Interviewer: The target is a response regulator receiver protein from Caenispirillum: MPSAAPSFPGLRVLLAEDNWSIALTMSTMLEDWGCTVVSVAADCASAEDLAATADADCAVLDIELLDGLCYSAAERAAARGMAVIFTSGYDTPPDLPPALRDTPWLVKPVAPAHLQRALQSLLETRNA

The starting design is a 63-residue minibinder: QILLFGEEKKIIVENFPEDLKILKKYFEKMVEKDDDGKWTDEDKELYEKAEKRMFDVAKELSQ

Modelled complex:
């Protein structure tokens, strides 16, 4: 049976998530939608390094990782032109840097539809 | 912690398609907060067993 065209063909995604089953599930769903998950980071230090070096179009970053709050990775990703989406167990971002105030924020557990909408919105503004 | 990347993830996804469906369904149901109270102990056990089966293999492949 022919499948629908992928929602995000060829979109390269950096994922930061320290829960193994969430990381597996999110990465496979992103791939089902046409994305390439270029790397998965489980801590802030790795996320910061990958944000500085990975060849990705966007970053889906859990703010709370094993070694702390991951705002530096987001700032590095944004500085390199990646669109950034945060995920978090908090409703309100703690100590959010002003540079990141407009970053999309998805409260965990992250609905697949909410992630898709956030990605679509970022792609629409990326070409502006 | 075991990182999900490359060949190990591909092996898990290819060998545990039914367990992955369980994880995806549980993930979707957690989004609907009003449905969270409808999960039985049996449903939670099913999720945990699926997760453990895949995690144990992923851990072995990483060594």
């Amino acid at each position: 049976m022919p499948s629908a065209a992928p929602s995000f063909p060829g979109l390269r995604v950096l994922l930061a998530e320290d829960n193994w089953s969430i990381a597996l599930t999110m990465s496979t769903m992103l791939e089902d939608w046409g994305c390439t998950v270029v790397s998965v980071a489980a801590d802030c230090a790795s996320a910061e390094d990958l944000a500085a070096t990975a060849d990705a179009d966007c970053a889906v970053l859990d703010i709370e990782l094993l070694d702390g709050l991951c705002y530096s990775a987001a700032e590095r990703a944004a500085a390199r032109g990646m669109a950034v989406i945060f995920t978090s167990g908090y409703d309100t971002p703690p100590d959010l840097p002003p540079a990141l105030r407009d970053t999309p924020w998805l409260v965990k557990p992250v609905a697949p539809a909410h992630l898709q909408r956030a990605l679509q919105s970022l792609l629409e503004t990326r070409n502006a | 912690q075991i990182l999900l990347f490359g060949e190990e993830k591909k092996i898990i996804v290819e060998n545990f398609p039914e367990d992955l469906k369980i994880l995806k369904k549980y993930f979707e149901k957690m989004v609907e907060k009003d449905d969270d109270g409808k999960w039985t102990d049996e449903d939670k056990e099913l999720y945990e067993k699926a997760e453990k089966r895949m995690f144990d293999v992923a851990k072995e492949l990483s060594q």

Where do they meet?

Designer: Mainly along the target helix around S21 to D32. Two flanking patches extend the site: a strand and loop from V38 to A42, and the stretch from P109 to P112. All structures and effects on binding here are computational calls from a model's view of the interface, not measurements.

Interviewer: Taking the start as the reference, what do K9M, F27K and E51Q do?

Designer: The variant ranks far worse, and the model cannot place it reliably. The binder gives up K9's salt bridge to target E31. It also puts a charge where F27 lay against target I22, T25, M26, M29 and P112, plausibly a poor match for that largely nonpolar patch.

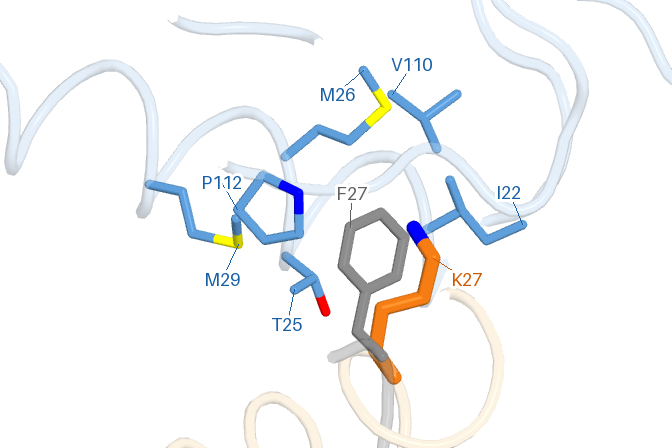
F27K overlaid on the reference pose near target I22, M26 and M29, with the old side chain gray, the new orange and target residues blue. Only one of the repeated predictions is pictured each time, with dashes for its possible hydrogen bonds; the text goes by what most predictions agree on, which may be fewer bonds.

Interviewer: And L4S, K9L, L20A and E51F?

Designer: Predicted binding is greatly reduced, again with no dependable pose. Shrinking binder L4 and L20 probably uncovers target L24, which both touched, while phenylalanine cannot reproduce E51's hydrogen bond to target S21.

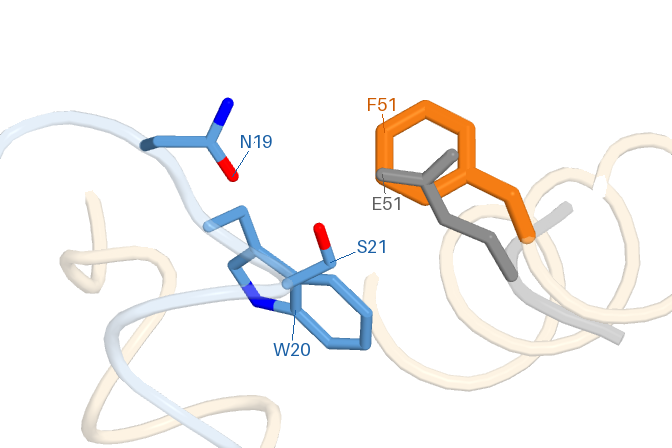
E51F overlaid on the reference pose beside target W20 and S21.

Interviewer: What about L4R, F27M and F55I?

Designer: By the model, this variant is much less likely to bind, and its placement is uncertain. Arginine brings charge to binder L4's nonpolar spot on target W20, A23 and L24. Two aromatic rings also go, so no single cause stands out.

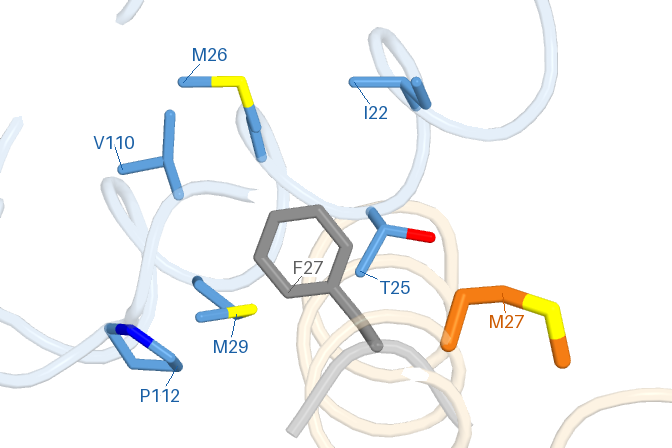
F27M overlaid on the reference pose near target T25, M26 and M29.

Interviewer: How do L4I, K9R, V31T and F55L fare?

Designer: They rank worse. Binder R9 keeps the bridge to target E31 and adds S27, and binder T31 reaches more of the target's P109 loop. But binder I4 retains only target W20, losing A23 and L24, perhaps because its early branch fits poorly.

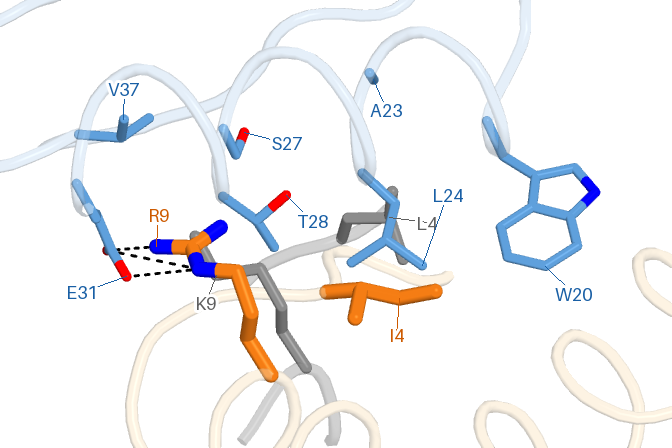
K9R and L4I with target W20, A23, L24, S27 and E31.

Interviewer: And I2T with L20Y?

Designer: Predicted binding is reduced, with no trustworthy pose. Binder I2 touched target W20, and binder L20 lay on target L24 and T28. Threonine may be too polar or tyrosine too bulky.

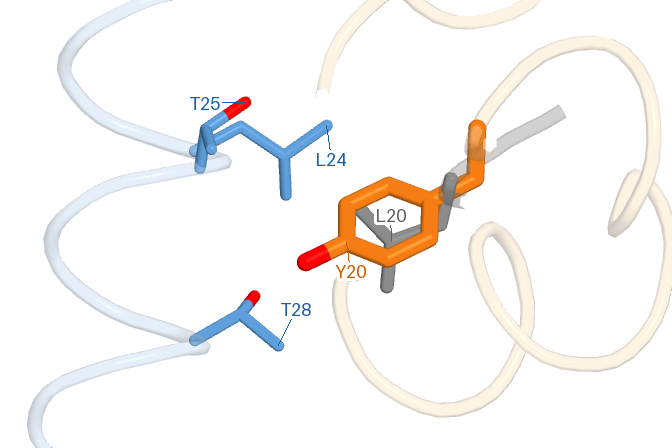
L20Y beside target L24, T25 and T28.

Interviewer: What happens with L4F, F5T, K9R and F27Y?

Designer: This variant ranks better and becomes the reference. Binder F4 keeps target W20, A23 and L24, reaches V40 and forms a backbone hydrogen bond with it. Binder Y27 still covers target T25, M26 and M29, and now hydrogen-bonds to the V110 backbone. Binder R9 exchanges the salt bridge for a hydrogen bond to target T28, while binder T5 only grazes target V38 and S39. The new bonds may anchor both flanks, though the four mutations share the credit.

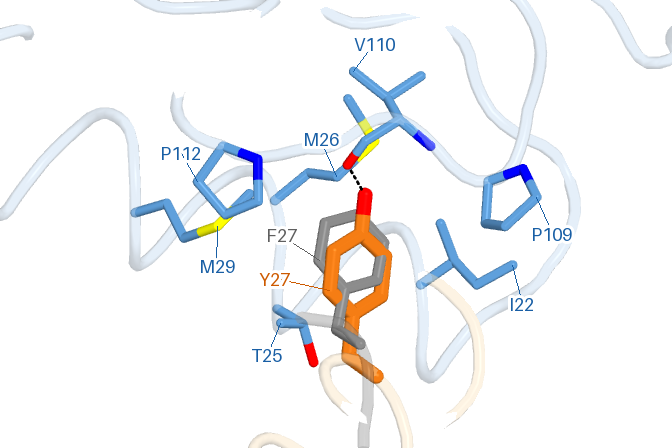
F27Y among target T25, M26, M29 and V110.

Interviewer: Next come F4W, Y27F and F55Q.

Designer: Predicted binding falls sharply. Binder W4 touches the same target residues but loses the backbone bond to V40. Binder F27 lacks the hydroxyl to bond with target V110, and binder Q55 stays on target W20. Losing both flanking bonds is a plausible explanation.

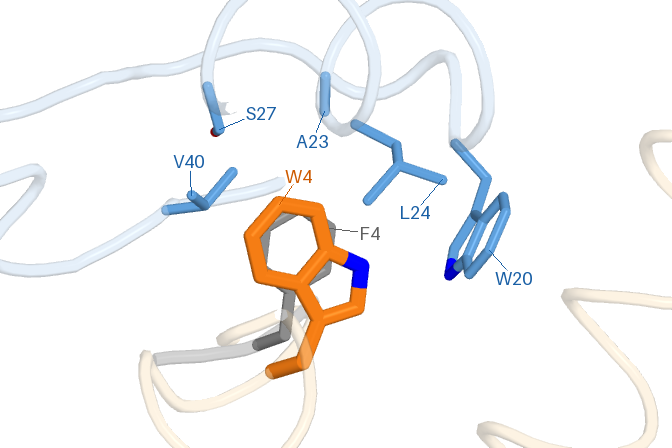
F4W with target W20, A23, L24 and V40.

Interviewer: And F4Y with Y47I?

Designer: Binding is less likely, by the model. Binder Y4 adds hydrogen bonds to target S27 and the backbone of A23 and L24. However, binder I47 cannot keep tyrosine's bond to target S21, and binder M54 leaves target W20 and L24. Those losses may outweigh the gains.

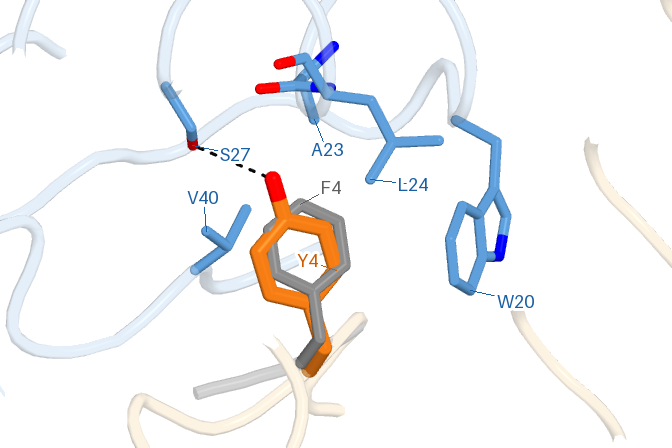
F4Y beside target A23, L24 and S27.

Interviewer: What do I2L and L3N bring?

Designer: Predicted binding is improved, and both are carried forward. Binder position 2 moves from target A41 and L50 onto W20. Binder L3 lay on target W20, V40 and A42, whereas N3 hydrogen-bonds to target S46 and the A42 backbone. Binder Q1 gives up its bonds there and settles on target L66. Asparagine's short amide seems suited to this polar edge.

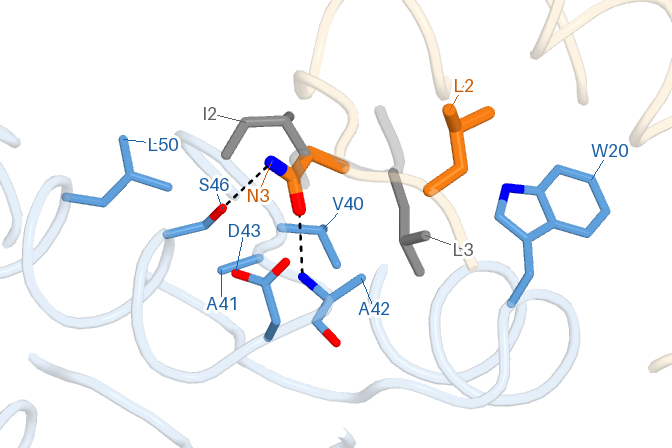
L3N and I2L with target W20, A42 and S46.

Interviewer: How about L20M, K24M and K33E?

Designer: The variant ranks better, making it the new reference. Binder M20 spreads over target L24, T25 and T28, where leucine touched only T28. Binder M24 trades a salt bridge with target D32 for packing on T28 and M29, and binder E33 makes no lasting contact. Flexible, nonpolar methionines probably mold well to this helix face.

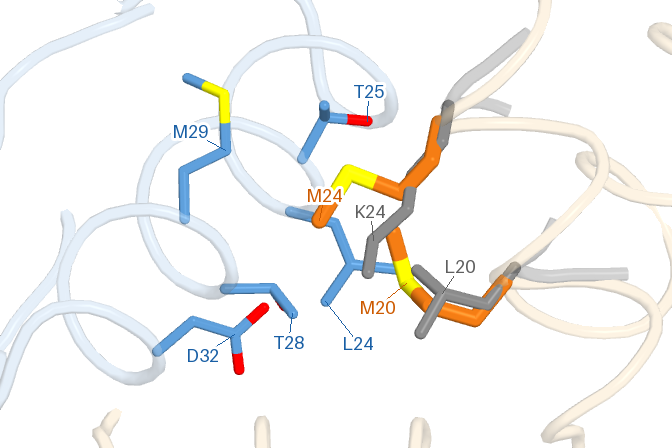
K24M and L20M along target L24, T25, T28 and M29.

Interviewer: And Q1P with D35E?

Designer: Predicted binding is essentially unchanged, so the reference stays. Binder P1 keeps target L66 and adds D18, to no evident benefit. Binder position 35 has no consistent contact either way.

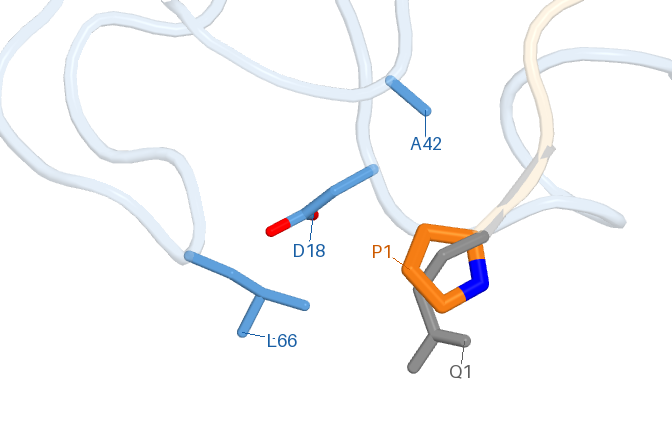
Q1P near target D18 and L66.

Interviewer: What about R9K and V13L?

Designer: The pair ranks far worse. Binder K9 keeps arginine's contacts and adds a salt bridge to target E31, while binder L13 touches target L24 as valine did. The contacts don't explain this drop.

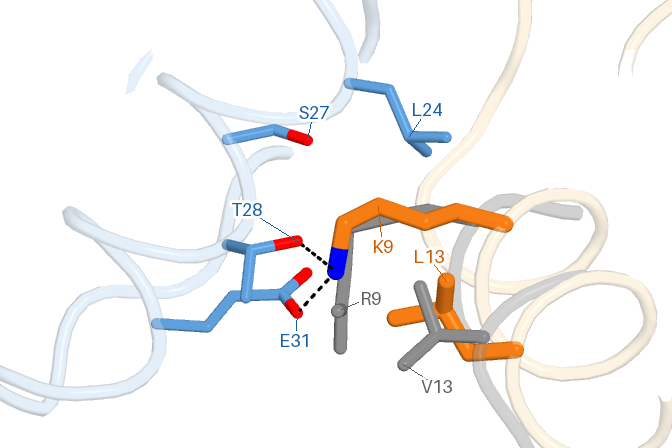
R9K and V13L with target L24, S27, T28 and E31.

Interviewer: Then E28F, K44E and F55K?

Designer: They rank about level with the reference, which stands. Binder F28 gains target P112, and binder position 44 remains clear of the target. Binder K55 still lies on target W20, presumably using its hydrocarbon stem in place of the ring.

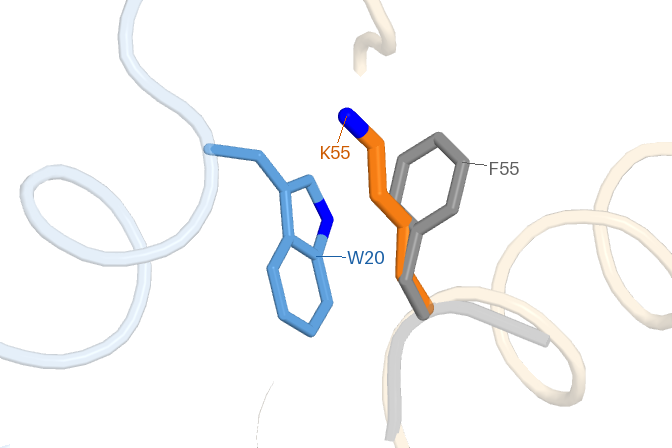
F55K against target W20.

Interviewer: And Q1W with M20H?

Designer: The model makes binding much less likely. Binder W1 touches target L66, as glutamine did. Binder H20 hydrogen-bonds to target T28 but lets go of L24 and T25, and binder M24 loses target M29. A polar ring seems a poor substitute for methionine's coverage, though tryptophan may contribute.

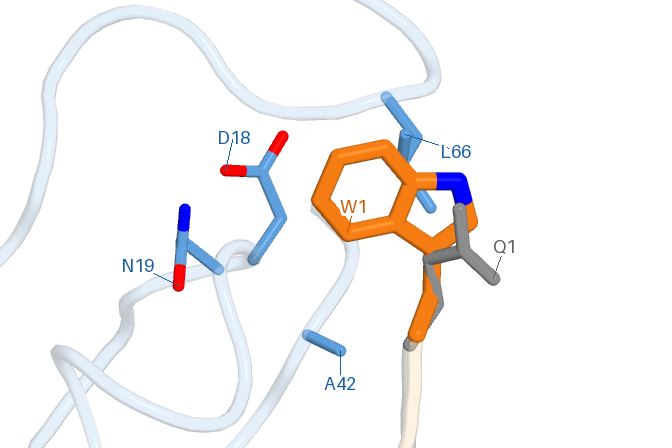
Q1W near target A42 and L66.

Interviewer: How do Q1P, E48L and F55K compare?

Designer: Predicted binding hardly moves, and none is kept. Binder P1 now just brushes target A42, binder position 48 makes no regular contact, and binder K55 again rests on target W20. Positions 1 and 55 appear to allow some variety.

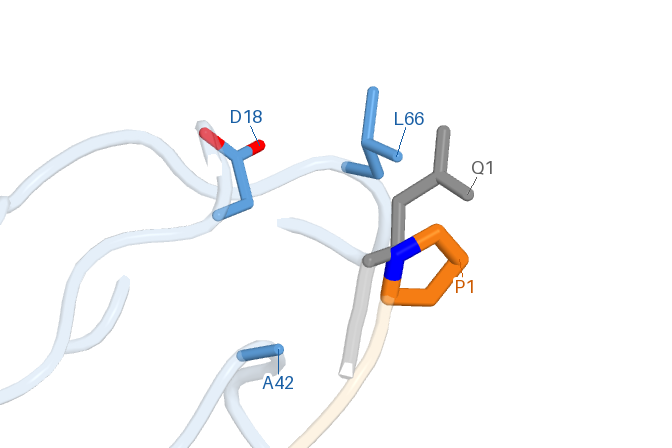
Q1P with target D18, A42 and L66.

Interviewer: And F4L, R9K and Y27F?

Designer: These reversions rank far worse. Binder L4 scarcely reaches target W20 and loses A23, L24 and V40. Binder K9 swaps the hydrogen bond to target T28 for the E31 bridge, and binder F27 loses the bond to target V110. This supports the three reference residues as a set.

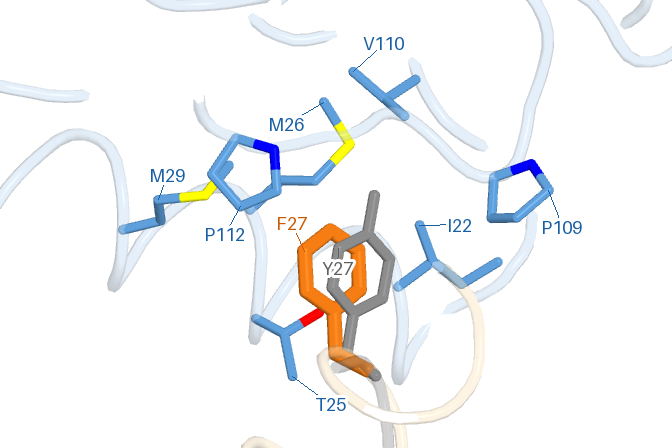
Y27F among target T25, M29, V110 and P112.

Interviewer: Which design comes out best overall?

Designer: The one carrying I2L, L3N, L4F, F5T, K9R, L20M, K24M, F27Y and K33E. It ranks far better than the start, with a confidently predicted interface.

Its sequence is: QLNFTGEERKIIVENFPEDMKILMKYYEKMVEEDDDGKWTDEDKELYEKAEKRMFDVAKELSQ

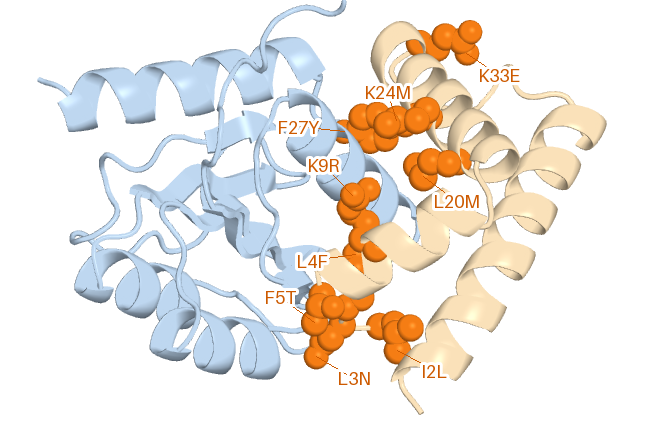
The final complex, with the target pale blue, the binder pale orange and side chains that differ from the start as orange spheres.

Interviewer: So what does this target want from a binder?

Designer: The predictions favor nonpolar coverage of the target helix, with hydrogen bonds around its edges. On the binder, that means phenylalanine at 4 over target W20, A23 and L24, with its backbone bonded to V40, and flexible hydrophobic residues at 20 and 24 across target L24 to M29. Binder M54 and A58 help cover target W20.

For the edges, they favor binder N3 toward target A42 and S46, binder R9 toward target T28, and tyrosines at binder 27 and 47 toward target V110 and S21.

They argue against small or charged residues at binder position 4, small residues or polar rings at 20, and removing either tyrosine's hydroxyl, although these mutations always came in combination. Nor do they favor trading packing for a salt bridge or an extra hydrogen bond.